# Nanobody substitutions against the SPX domain of rice SPX4

Target, the SPX domain of SPX domain-containing protein 4 from Oryza sativa subsp. japonica: MKFGKDFRSHLEETLPAWRDKYLAYKSLKKLIKNLPPDGDPPPVAAAAEVPAGDGDGDGGIALGNWFARVLDMELQKLNDFYIEREEWYVIRLQVLKERIERVKAKKNGAFTSKSEFTEEMLEIRKAFVIIHGEMILLQTYSSLNFAGLVKILKKYDKRTGGLLSLPFTQ

Starting binder, a 122-residue nanobody (VHH): QVQLVETGGGLVQPGGSLRLSCTASGYTTGSRTMNWVRQAPGKGLEWLSGISSSSGGTYYVDSVKGRFTISRDNAKNTLYLQMNSLQPDDTAVYFCARLKYSSGGDDYTLYWGQGTQVTVSS

The site was a helical face of the target, where acidic D80, E84, E86 and E87 adjoined hydrophobic I83, W88, V90 and I91, with K21, R85, Q94, E98 and R102 nearby. Residues are numbered sequentially along each chain, not by an antibody scheme. All structures were predicted, and all outcomes were computed from them rather than measured. The starting binder, the first lead, could not be placed reliably on the target.

## R32Y

Variant R32Y gave a loss in predicted affinity. The substitution exchanged a positive charge in CDR1 for an aromatic ring. Neither version had a reliable binding position, so contacts could not explain the loss, and the starting binder remained the current lead.

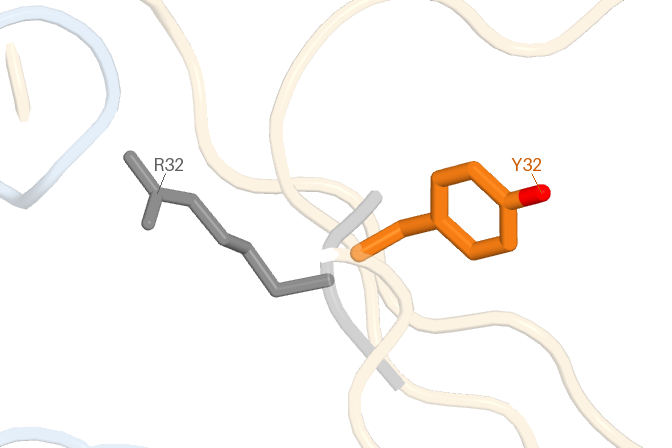
R32Y, with the old binder laid onto the new pose, shows the old side chain in gray and the new in orange, with no target residue (blue in other close-ups) near enough to draw. Throughout, dashed lines are the polar contacts of just the one model drawn; the discussion ignores those that don't recur across predictions.

## G57D

With G57D in place, the binder was predicted to outbind the current lead. The model now settled on a defined position, with the new CDR2 aspartate forming a salt bridge to target K21. Glycine has no side chain to offer that lysine, so the charge pair plausibly helped anchor the loop. G57D was carried forward.

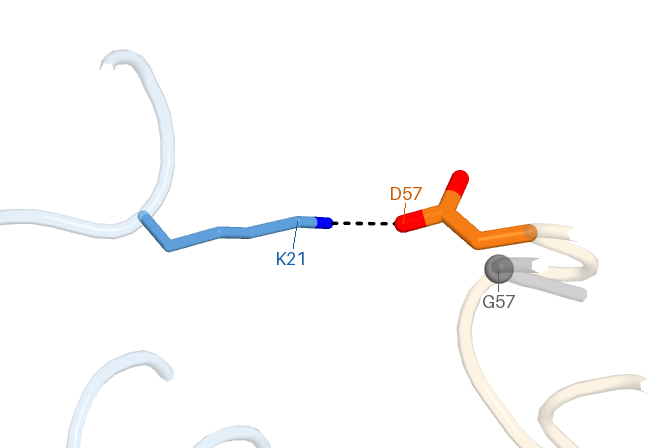
G57D is shown with target K21.

## S52R+L99N+L110H

Adding S52R+L99N+L110H was expected to make binding far weaker. Binder S52 in CDR2 had hydrogen-bonded to target E84. In CDR3, L99 had rested against target E87, V90 and I91, and L110 against I91 and Q94. The variant lost its defined position and was dropped. Polar replacements may have suited the hydrophobic patch poorly, or arginine may have crowded position 52.

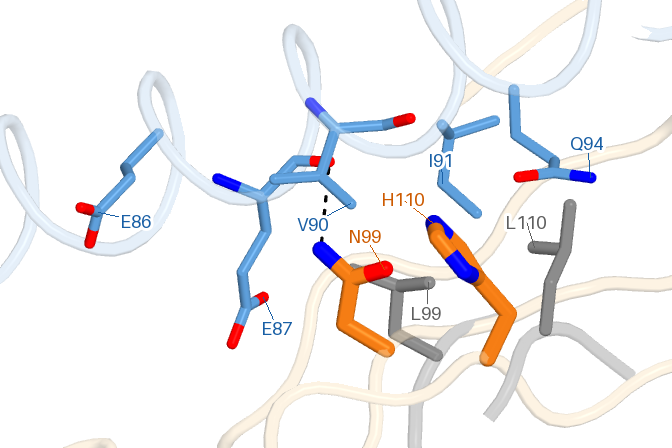
L99N and L110H are shown with target E86, E87, V90, I91 and Q94.

## I51W+L110Y

Variant I51W+L110Y left predicted affinity about level. Binder position 51 only grazed target W88 with either side chain. Y110 kept leucine's contacts, reached target V90 and hydrogen-bonded to Q94, but binder R32 and W47 lost their packing on target E87 and V95, respectively. These changes may have offset each other, and the current lead stood.

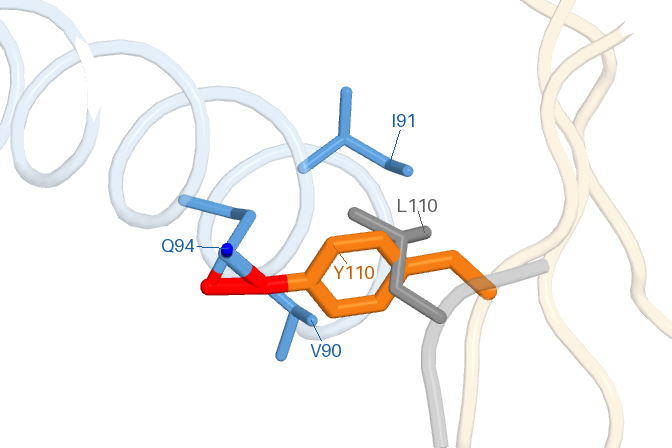
L110Y is shown with target V90, I91 and Q94.

## T33D+S55R

With T33D+S55R in place, the binder was predicted to fall far short of the current lead. T33 in CDR1 had lain against target E84, E87 and W88 and hydrogen-bonded to E87, whereas S55 in CDR2 had only brushed target K21 and E84. The variant could not be placed reliably and was discarded. Repulsion between aspartate and the glutamates was a likely cause, though S55R may have contributed.

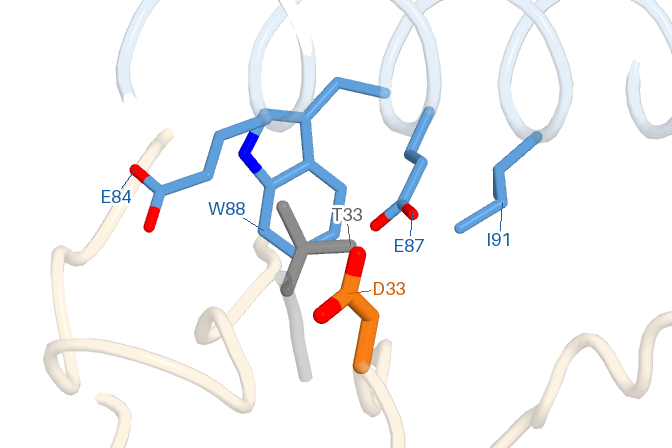
T33D is shown with target E84, E87, W88 and I91.

## Y101R+G104S

Adding Y101R+G104S made modelled binding tighter. In CDR3, Y101 had packed against and hydrogen-bonded to target E87. R101 instead lay against target I83 and formed a salt bridge with E86, which binder Y108 now also engaged. S104, like the glycine, made no lasting contact. Charge pairing was a plausible explanation, although neither substitution was tested alone. Both were kept.

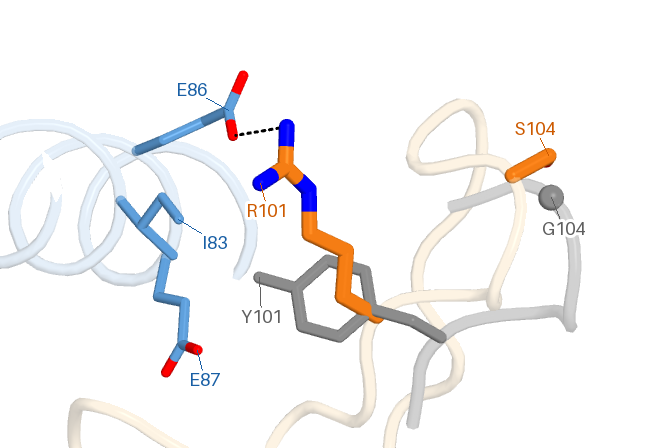
Y101R and G104S are shown with target I83, E86 and E87.

## R32Y+T33S+L99V

Variant R32Y+T33S+L99V came out near parity in predicted affinity. Binder Y32 retained arginine's packing but gave up the salt bridge to target D80. S33 preserved hydrogen bonding to target E87 and extended it to W88, while V99 covered the same residues as leucine. Retaining a hydroxyl at 33 and an aliphatic group at 99 probably conserved their roles. The current lead was unchanged.

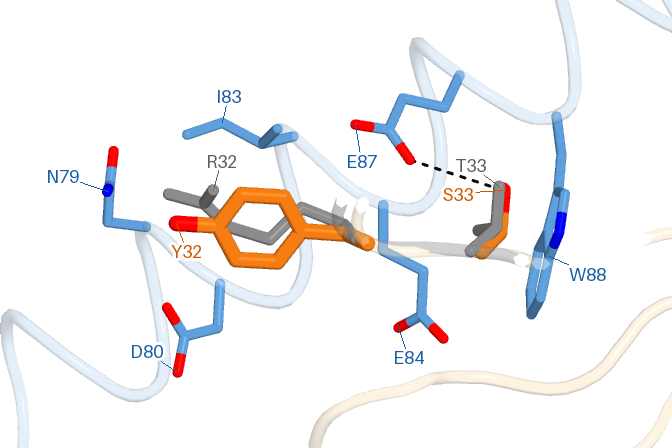
R32Y and T33S are shown with target D80, I83, E84, E87 and W88.

## T33Q+N35V

With T33Q+N35V in place, the binder was predicted to roughly match the current lead. In CDR1, Q33 still hydrogen-bonded to target E87 and also reached the E84 backbone, while V35 met target I91 as asparagine had. Position 33 thus seemed to accept a longer neutral hydrogen-bond donor. Neither substitution was kept.

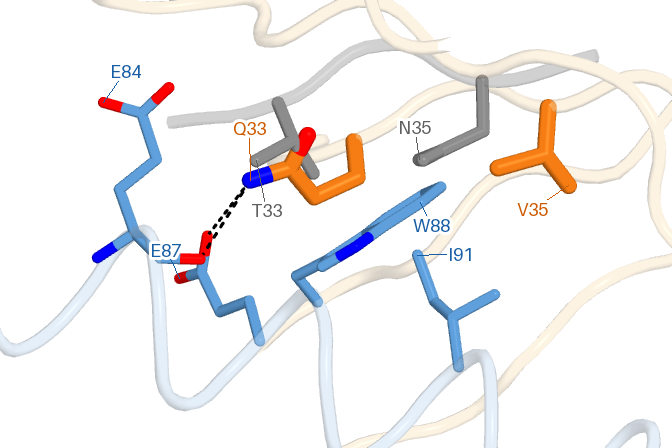
T33Q and N35V are shown with target E84, E87, W88 and I91.

## R32Y+S53R

Adding R32Y+S53R was expected to weaken binding greatly. Binder R32 had paired with target D80 and lain along I83, E84 and E87, while S53 in CDR2 had made no stable contact. The variant had no dependable position and was set aside. Since R32Y had been tolerated in another combination, losing its salt bridge seemed insufficient to explain the drop.

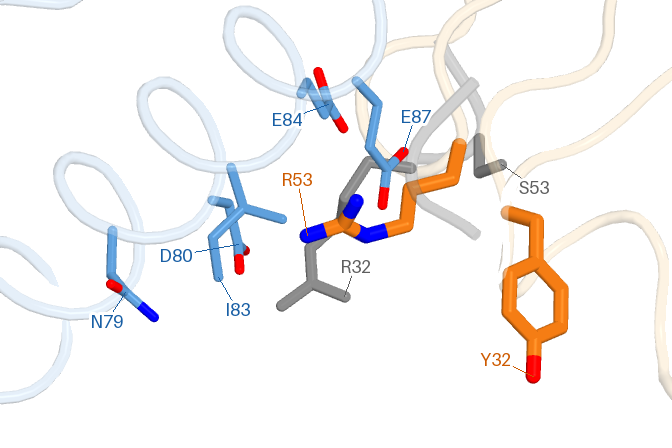
R32Y and S53R are shown with target N79, D80, I83, E84 and E87.

## G30N+S55G+S102D

Variant G30N+S55G+S102D brought no clear change in predicted affinity. Binder G30 and S55 had only skimmed target E87 and E84, respectively, and S102 had made no lasting contact. None of the replacements, one in each CDR, engaged the target steadily, which suggested peripheral positions. The current lead stayed.

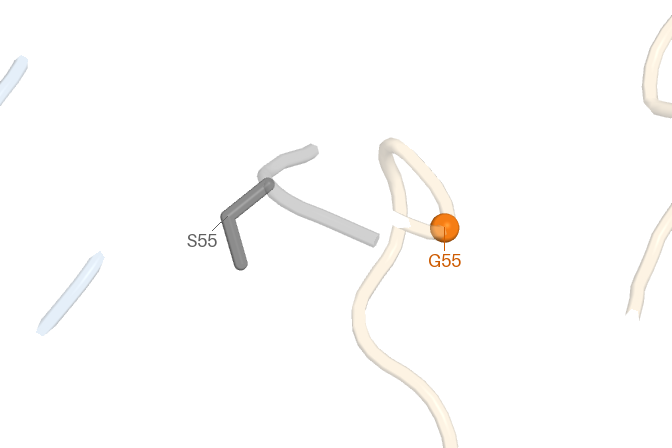
S55G is shown with the old binder laid onto the new pose and no target residue near enough to draw.

## S31N+R101Y+Y108Q

With S31N+R101Y+Y108Q in place, the binder was predicted to underperform the current lead. Restoring binder Y101 traded the salt bridge with target E86 for a hydrogen bond to E87. Q108 also let go of target E86, though it kept V90 and made a backbone hydrogen bond to Q94. Position 31 remained marginal. Releasing E86 was a plausible cost, and the variant was dropped.

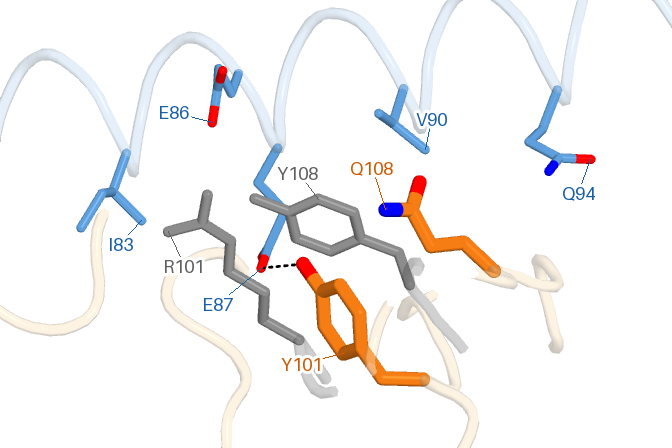
Y108Q and R101Y are shown with target I83, E86, E87, V90 and Q94.

## S53R+L110I

Adding S53R+L110I tightened predicted binding. Binder R53 only brushed target E84, while neighbouring S54 gained a hydrogen bond to it. At binder position 110, packing shifted from target I91 to V90 and Q94. Extra positive charge near the acidic patch or a better fit of isoleucine may have helped. Both were carried forward, and the contrast with R32Y+S53R suggested that R53's effect depended on its partners.

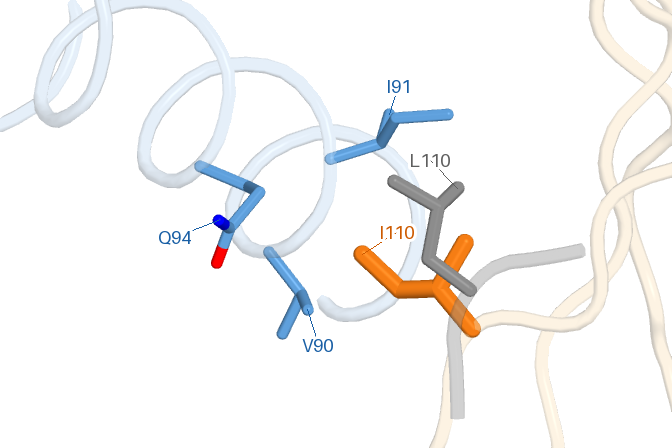
L110I is shown with target V90, I91 and Q94.

## T29E+G56S+L99V

Variant T29E+G56S+L99V gave approximate parity in predicted affinity. Binder position 29 in CDR1 stayed off the target, and S56 in CDR2 came just within reach of target K21. V99 added target I91 to leucine's contacts with E87 and V90, while binder R32 switched its salt bridge from target D80 to E87. The current lead was retained.

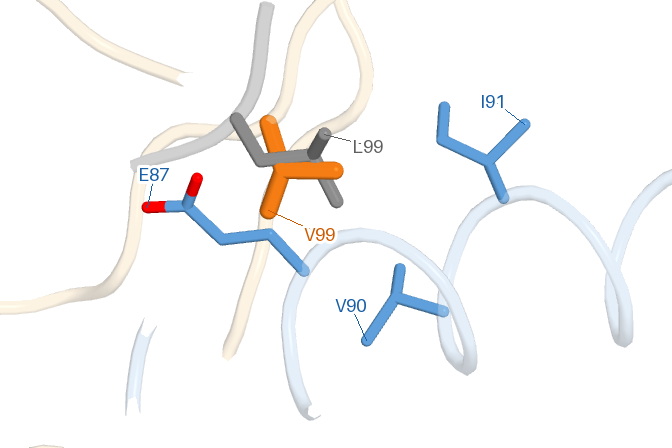
L99V is shown with target E87, V90 and I91.

## G56S+T58I+L99V

With G56S+T58I+L99V in place, the binder was predicted to outbind the current lead. S56 again grazed target K21 and V99 again reached target I91. Binder R53 gained a salt bridge to target D80, although S52 and S54 lost their hydrogen bonds to target E84 and binder D57 moved near that like charge. Comparison with the previous variant pointed to T58I or the absence of T29E. Position 58 in CDR2 made no steady contact before or after, so any effect there was presumably indirect. All three substitutions were kept.

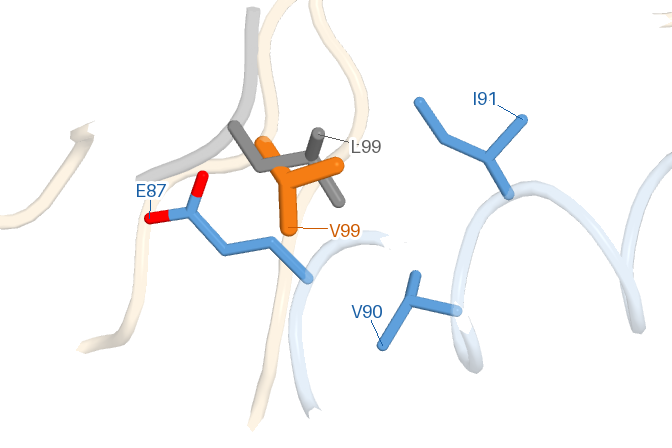
L99V is shown beside target E87, V90 and I91.

## S31H+S52W

Adding S31H+S52W was expected to make binding much weaker. Binder H31 lost serine's faint contact with target E87. S52 had lightly touched target E84 and W88, whereas W52 lay against D80 and E84, and binder R32 lost its hold on target D80, I83 and E84. The indole may have crowded this region, consistent with the large loss in the variant containing S52R, but neither substitution was isolated. The variant was discarded.

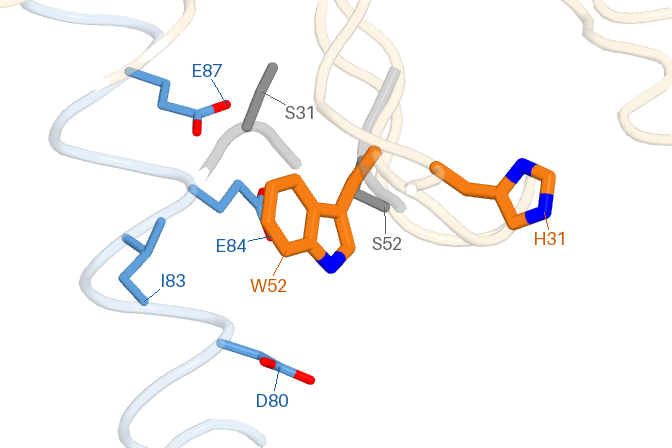
S52W and S31H are shown with target D80, I83, E84 and E87.

## R53H+S56Y+V99H

Variant R53H+S56Y+V99H gave a large loss in predicted affinity. It removed the arginine paired with target D80, added bulk near target K21, and put a polar ring where valine had met target E87, V90 and I91. No reliable position remained, and the current lead stood. The result echoed the variant containing L99N, although any of these substitutions could have been responsible.

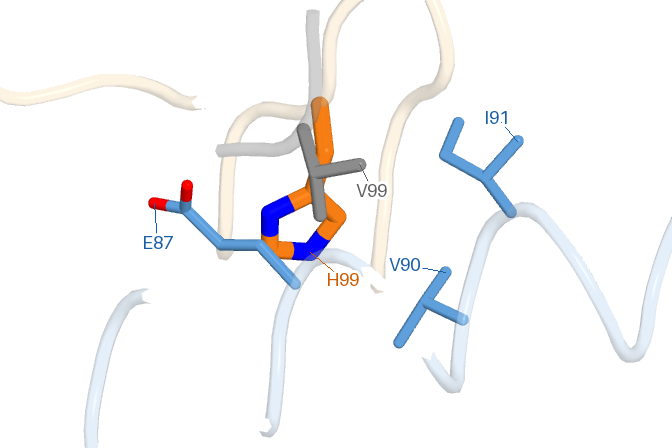
V99H is shown with target E87, V90 and I91.

## R32Y revisited

With R32Y in place, the binder was predicted to roughly match the current lead. R32 had formed a salt bridge with target D80, packed against I83 and E84, and made a backbone hydrogen bond to E87. Y32 merely grazed E87. New packing of binder K43 on target R102 and binder I110 on target I91 may have compensated, though other contacts were also lost. Unlike the starting binder, this background tolerated the substitution, but it was not kept.

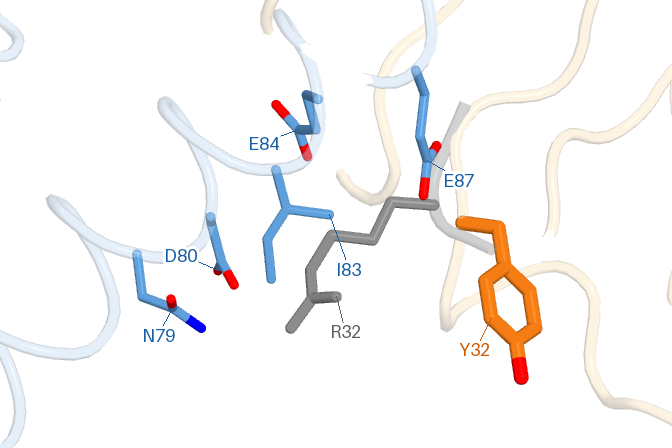
R32Y is shown with target N79, D80, I83, E84 and E87.

## The resulting binder and the target's preferences

The best design overall carried S53R+G56S+G57D+T58I+L99V+Y101R+G104S+L110I: QVQLVETGGGLVQPGGSLRLSCTASGYTTGSRTMNWVRQAPGKGLEWLSGISRSSSDIYYVDSVKGRFTISRDNAKNTLYLQMNSLQPDDTAVYFCARVKRSSSGDDYTIYWGQGTQVTVSS

Its predicted binding was far better than that of the starting binder, and its interface was modelled with confidence.

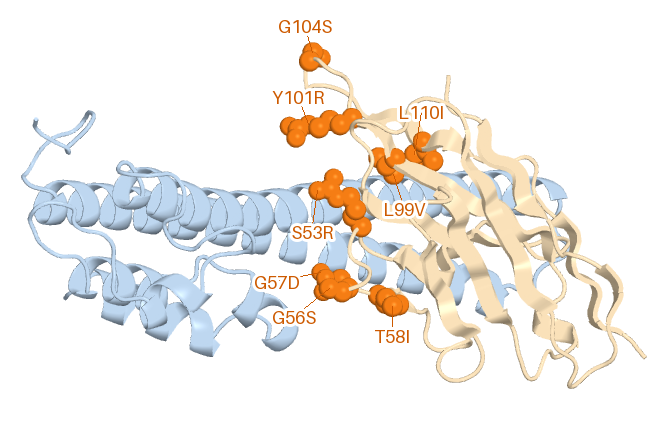
The whole final complex is shown with the target in pale blue, the binder in pale orange and side chains that differ from the start as orange spheres.

The predictions favored complementary charges around a hydrophobic centre. Binder D57, the only gain isolated to one substitution, ended up paired with target K21 and R85. Binder R101 and Y108 held target E86, while R32 and R53 met target D80, although R32 was replaceable in some backgrounds. Position 33 suited a neutral hydrogen-bond donor facing target E87, whether threonine, serine or glutamine.

Around target V90 and I91, the models favored aliphatic side chains at binder positions 99 and 110, with tyrosine also tolerated at 110. Binder N35 and framework W47 engaged target W88 and I91, and framework G42, K43 and L45 added backbone hydrogen bonds to target R102 or E98.

The predictions disfavored variants with an acid at binder position 33, a bulky residue at 52, or a polar residue at 99, as well as the one that released target E86 by changing both 101 and 108. Each of these cautions was inferred from combined substitutions, so none rested on a position tested alone.